A minibinder against a Microbacterium pyridoxamine 5'-phosphate oxidase family protein

A loop proline, set between the end of a helix and the start of a strand, was the landmark of this site on the target, a pyridoxamine 5'-phosphate oxidase family protein from Microbacterium. The binder was a 70-residue minibinder that laid two helices across the site.

Target sequence: MSSAQDDREVEELPTGECWRLLEIADIGRLAVTHGDGGPDVYPVNFIAHQGRIYLRSGAGPKLRSMIANPAVAIEVDGEEDGFHWSVVVRGVAARTEVDSEILASGAARLVSHEPARKPHVLRITPDSVTGRRFAKRSTPGEPTPPGRGAPPTDAPGKPKPIPHFPPPWQR

Starting binder sequence: LRLRDLSRAQIEQIVRDPMAALRNIVAVTARALRRVAEQGGDPEQAAAIRRDYRENLEVAKEDFLDRLFQ

Predicted starting complex, target first:
Amino acid sequence: MSSAQDDREVEELPTGECWRLLEIADIGRLAVTHGDGGPDVYPVNFIAHQGRIYLRSGAGPKLRSMIANPAVAIEVDGEEDGFHWSVVVRGVAARTEVDSEILASGAARLVSHEPARKPHVLRITPDSVTGRRFAKRSTPGEPTPPGRGAPPTDAPGKPKPIPHFPPPWQR
Amino acid sequence: LRLRDLSRAQIEQIVRDPMAALRNIVAVTARALRRVAEQGGDPEQAAAIRRDYRENLEVAKEDFLDRLFQ
């Protein structure tokens, strides 16, 4: 028995689930706008911590280009329990001027202590967070993906600090 | 301090990109603050956006000065 048309079922993710997924992932796609209006997309390693996203950037001209138009988005996707999921965070990028006490050890994994290259940490302060997951058709014998309650998705994208789950630190 | 005896056209060229960056930083910051206000006006989120604004202005200033004196 085949139900190929069910592969298109889309479930919107609650904000807390988005942050849970972000906290266990480590690679995303950063979208930026150049000064000439053209988009660029970069694969980046990142850390999600306390409702903010941190990533390493090179020094100098690359950093300055990203700050010249600080509206950014990061897309992160993966697979979990037979689903494909995707989370997009939109927000404002800034160079971290002063690490708050909260950030100091959380960002240490992004900073290289190797050669004289001086890395910068960029912080994305989110103004929206949206997530979706796509259930593949149940393979015979595979369980239906677990629901998170009847209406799984609420208004996305609150920029306020979100209760977040402590991530398993992997790195 | 002089701008090295530059013509008006040369001055306008030098400031064009920094002015565009400033406009973008202001526009992005204003939109972000408006969204915070619409979502309940959380003061910690607004403060974080204001800190990002100040840092973005500082980087834009550093970039402008580097370009001006190269």

Every structure and change in binding described here was predicted by computation, and none was observed in an experiment.

In the starting model, the binder's helix 1 ran over the target's A68, N69 and P70 and on to V92 and D127. Helix 2 covered the target's I67 and the strand from A93 to R95, and its acidic side chains paired with the target's R64, R95 and R123. Each variant was made from the best design so far, the incumbent, and compared with it.

The first variant, I25L, changed the helix 1 isoleucine that rested on the target's P70. The predicted call was worse. The model could no longer place the binder with confidence, so there were no new contacts to read. Leucine has the same volume as isoleucine but branches one carbon farther out, which suggested that shape mattered against the proline ring.

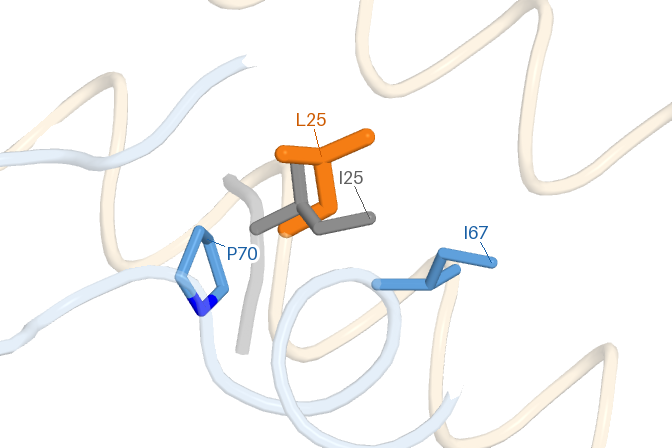
The binder's I25L substitution, with the old side chain in gray, the new one in orange and the target's I67 and P70 in blue. Only one of the repeated predictions is pictured each time, with dashes for its possible hydrogen bonds; only those that persist from model to model count as bonds in the text.

One turn along, V28M replaced a valine nestled among the target's P70, A71 and V92. This gave a worse binder in the prediction, with no dependable docking arrangement. Methionine is hydrophobic too, but it was probably too long for a spot that a compact valine already filled.

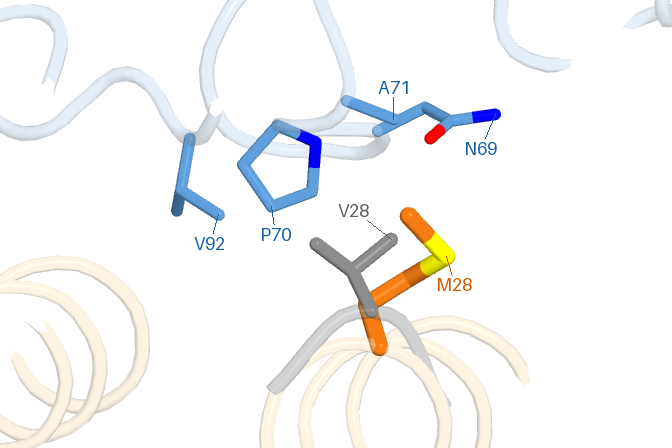
V28M laid onto the incumbent's pose, with the target's N69, P70, A71 and V92.

On helix 2, V59I added a carbon to a valine that lay against the target's I67 and R95. The mutant's predicted binding was diminished, and its position on the target became uncertain. Isoleucine keeps the branch next to the backbone, and that constraint may have pointed the added bulk in an awkward direction.

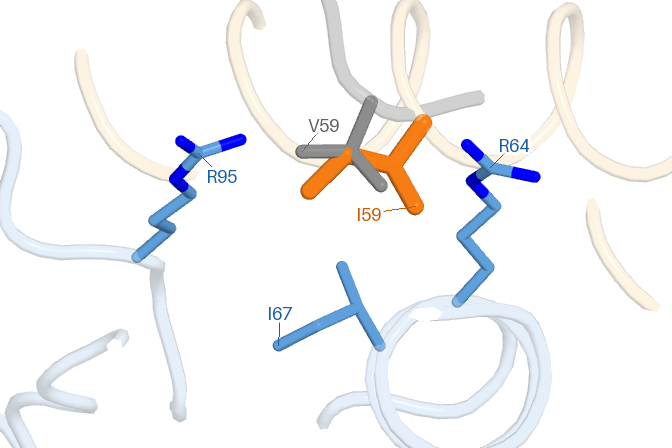
V59I beside the target's R64, I67 and R95.

V59L put leucine in place of the same valine, against the target's I67 and R95. Here the computed call was better, and the variant became the incumbent. L59 touched the same partners, so the gain presumably lay in the fit. Leucine's more distant branch could suit I67 and the aliphatic stem of R95, and leucine also favors a helix more than valine or isoleucine does.

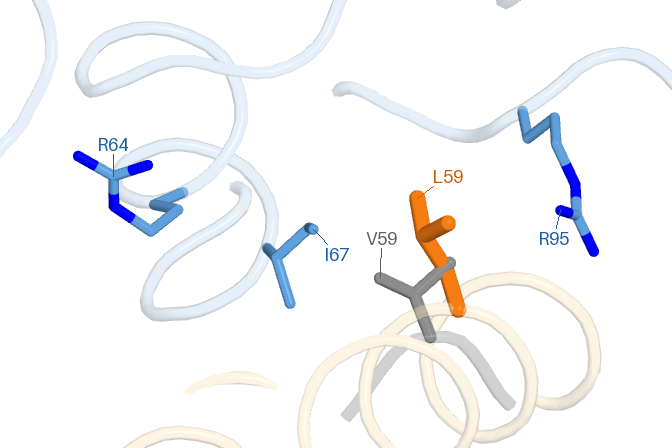
V59L beside the target's R64, I67 and R95.

With L59 carried forward, N24T altered the helix 1 asparagine that hydrogen-bonded to the backbone of the target's A68 and leaned on N69. The prediction was a far worse binder, without a trustworthy pose. Threonine is shorter and branched, and its hydroxyl probably could not reach the backbone as the amide had.

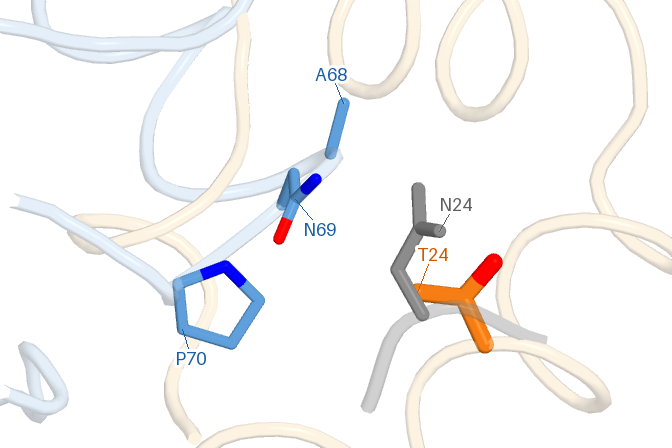
N24T superimposed on the incumbent's pose, with the target's A68, N69 and P70.

Q45L exchanged a helix 2 glutamine that had no persistent contact with the target. In this mutant, modelled binding was essentially preserved. The leucine found no lasting partner either, so its hydrophobic surface apparently had nothing to cover, and the incumbent kept Q45.

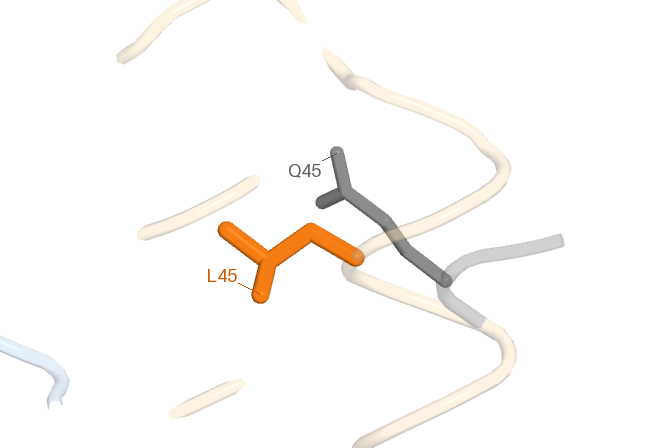
Q45L, with no target residue near enough to be drawn.

A21W introduced tryptophan where a helix 1 alanine sat against the target's A68. The predicted call was far worse, and no reliable complex emerged. Two alanines in contact imply a close approach of the backbones, which probably left no room for an indole ring.

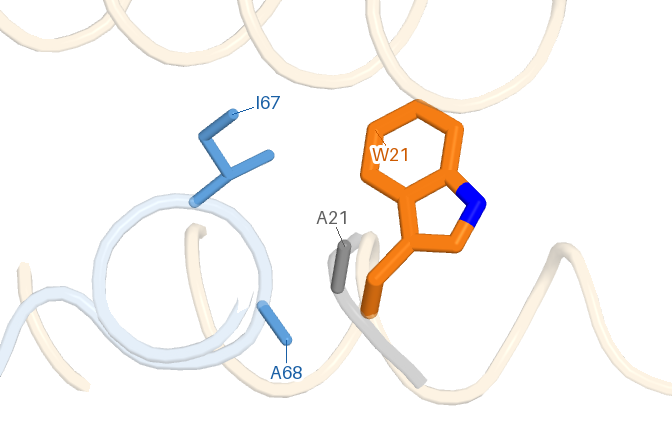
A21W laid onto the incumbent's pose, with the target's I67 and A68.

D52S replaced a helix 2 aspartate that touched the target's A94 and formed a salt bridge with R123. The model made it a far better binder, and V59L/D52S became the incumbent. S52 hydrogen-bonded to the target's R123 and T125, and contacts appeared elsewhere too. The binder's Q39 and Q45 hydrogen-bonded to the backbone of the target's D127 and P126, respectively, while the binder's I49 settled on T125. A smaller, neutral side chain seems to have let this end of both helices sit closer to the strand, which outweighed the lost salt bridge.

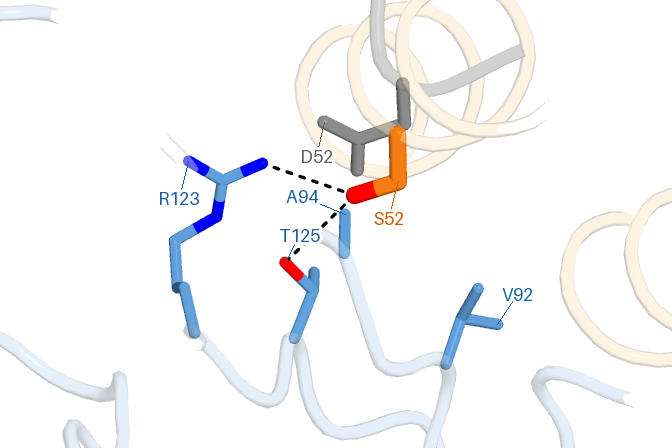
D52S among the target's V92, A94, R123 and T125.

S52A then removed the hydroxyl that bonded to the target's R123 and T125. The mutant's predicted binding stayed about the same, and S52 was retained. A52 lay against the target's V92 instead. Since alanine did about as well as serine, the earlier gain probably owed more to removing the aspartate's bulk or charge than to the serine's hydrogen bonds.

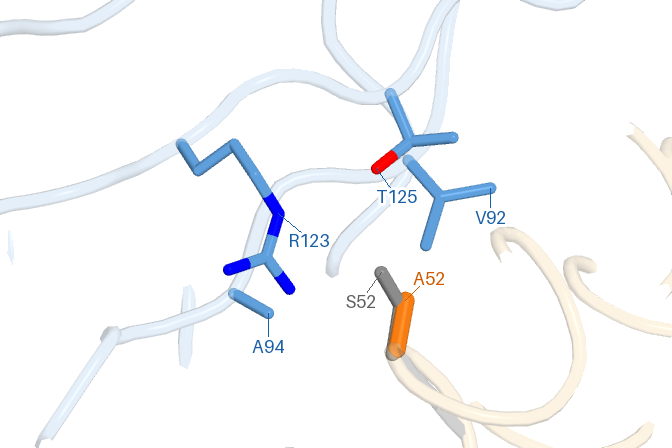
S52A among the target's V92, A94, R123 and T125.

Back on helix 1, I25K put lysine in place of the isoleucine covering the target's P70. The computed call was far worse, and the binder had no well-defined placement. With leucine having also lost ground here, the likely reading was that lysine gave up isoleucine's shape and added the cost of a charge at a nonpolar contact.

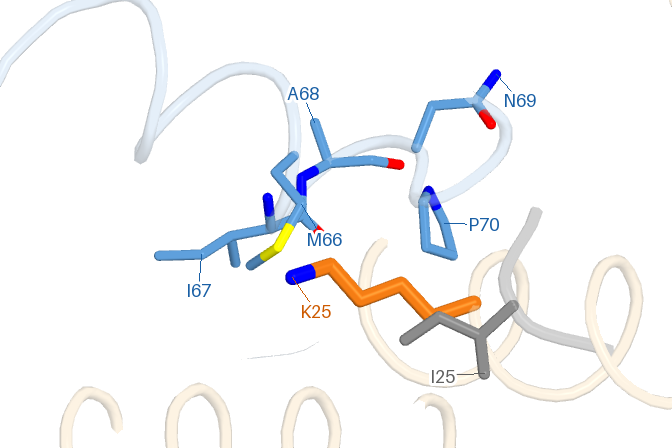
I25K overlaid on the incumbent's pose, with the target's M66, I67, A68, N69 and P70.

A32K lengthened a helix 1 alanine that, in the incumbent, rested against the target's D127. It was predicted to be a far worse binder and could not be docked with confidence. Lysine near aspartate might suggest a salt bridge, but the helix probably passed too close to the target here to accommodate the long side chain.

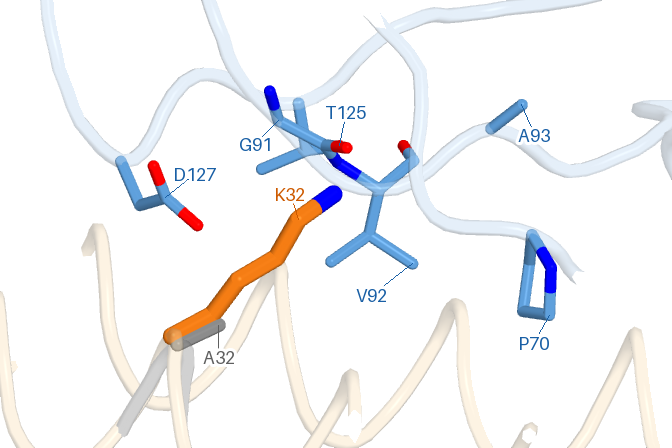
A32K laid onto the incumbent's pose, with the target's P70, G91, V92, A93, T125 and D127.

N56F changed the helix 2 asparagine that touched the target's P70 and A94 and hydrogen-bonded to the backbone of A93. The mutant's computed binding was greatly diminished, and its pose was unresolved. A phenyl ring cannot make that hydrogen bond, and it would probably crowd the space between loop and strand as well.

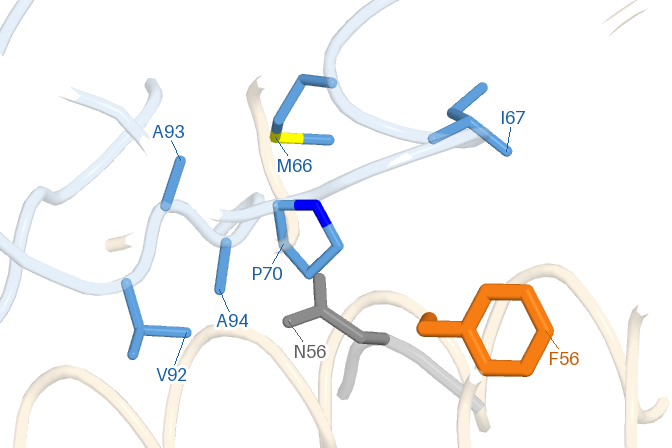
N56F superimposed on the incumbent's pose, with the target's M66, I67, P70, V92, A93 and A94.

P18Y replaced a helix 1 proline that made no sustained contact with the target. The predicted call was better, and the substitution joined D52S and V59L in the incumbent. Y18 had no regular partner on the target either, so the contacts did not explain the gain. Removing a proline may have steadied the helix leading into the binder's A21, N24 and I25, but that remained a conjecture.

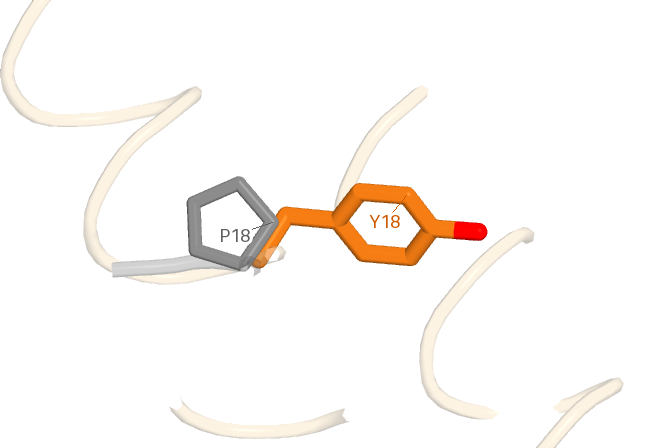
P18Y, with no target residue close enough to be shown.

A60L enlarged a helix 2 alanine that only grazed the target's I67. The model showed no appreciable change in binding, and A60 stayed. Leucine also just brushed I67, as would be expected of a position at the rim, with room for a larger side chain but little for it to do.

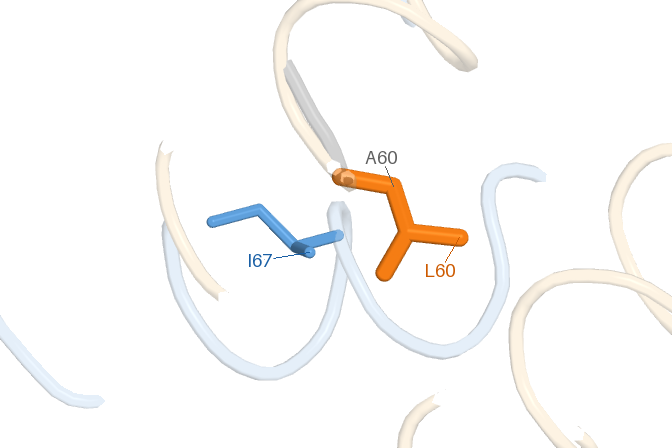
A60L near the target's I67.

R51M removed the charge from a helix 2 arginine that paired with the target's E101 but also lay near the like-charged R123. The mutant's predicted binding was roughly preserved, so the incumbent kept R51. M51 made only glancing contact with R123, the binder's I49 picked up the target's V92, and the binder's S52 lost its hydrogen bond to R123. Losing an attraction and a repulsion together may have left the balance unchanged.

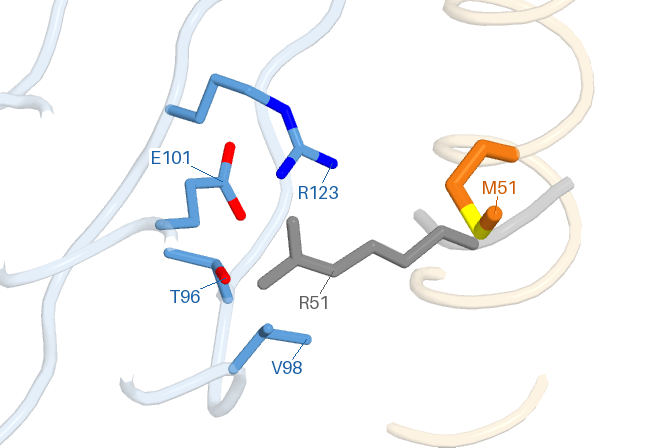
R51M with the target's T96, V98, E101 and R123.

A32L placed leucine at the helix 1 alanine lying against the target's D127. The computed call was far worse. L32 only skimmed the target's V92, and packing was lost along the helix, between the binder's N24, V28 and R35 and the target's N69, V92 and D127, respectively. A new contact between the binder's D63 and the target's R64 did not compensate. As lysine and leucine both fared badly here, size was the likely problem, with the extra bulk levering helix 1 away.

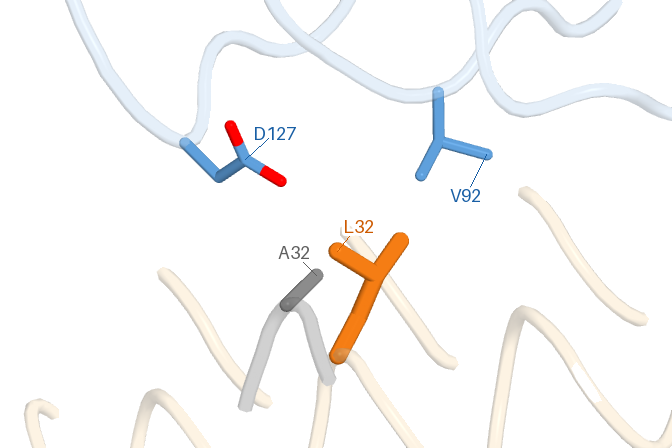
A32L beside the target's V92 and D127.

The best design overall was P18Y/D52S/V59L, which had a confidently modelled interface and was predicted to bind far better than the start.

Final binder sequence: LRLRDLSRAQIEQIVRDYMAALRNIVAVTARALRRVAEQGGDPEQAAAIRRSYRENLELAKEDFLDRLFQ

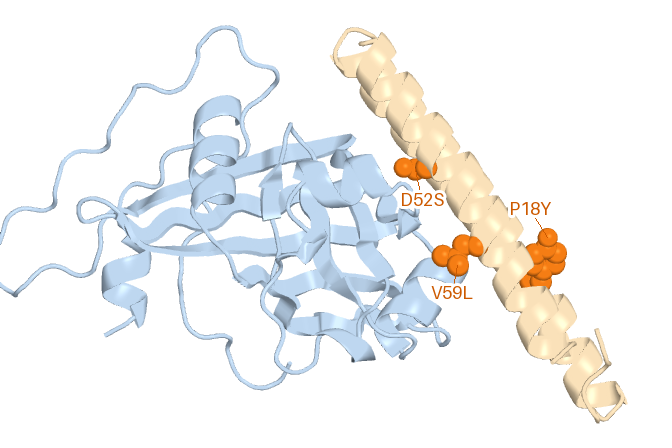
The whole final complex, with the target in pale blue, the binder in pale orange and the side chains that differ from the start as orange spheres.

Taken together, the predictions favored a binder that lay close against this target, with compact side chains at the tightest points. On helix 1 that meant alanine at binder positions 21 and 32, facing the target's A68 and D127, and the beta-branched I25 and V28 around the target's P70. They also favored asparagine at binder positions 24 and 56, where the amides reached the target's backbone at A68 and A93.

On helix 2, the model preferred leucine at position 59, against the target's I67 and R95, and a small neutral residue, serine or alanine, at position 52. Binder positions 45, 51 and 60 tolerated the hydrophobic replacements tried, although Q45 was tested only before it gained its hydrogen bond to the target's backbone. Salt bridges from the binder's R35 and E62 to the target's D127 and R95 were present in both the starting and final designs but were never tested. Tyrosine was preferred to proline at binder position 18, for reasons the interface did not reveal. What the predictions argued against in the binder was added bulk at 21, 28 or 32, a change of shape or charge at 25, beta-branching at 59, the loss of either backbone-binding asparagine, and aspartate at 52, even with a target arginine there to pair with it.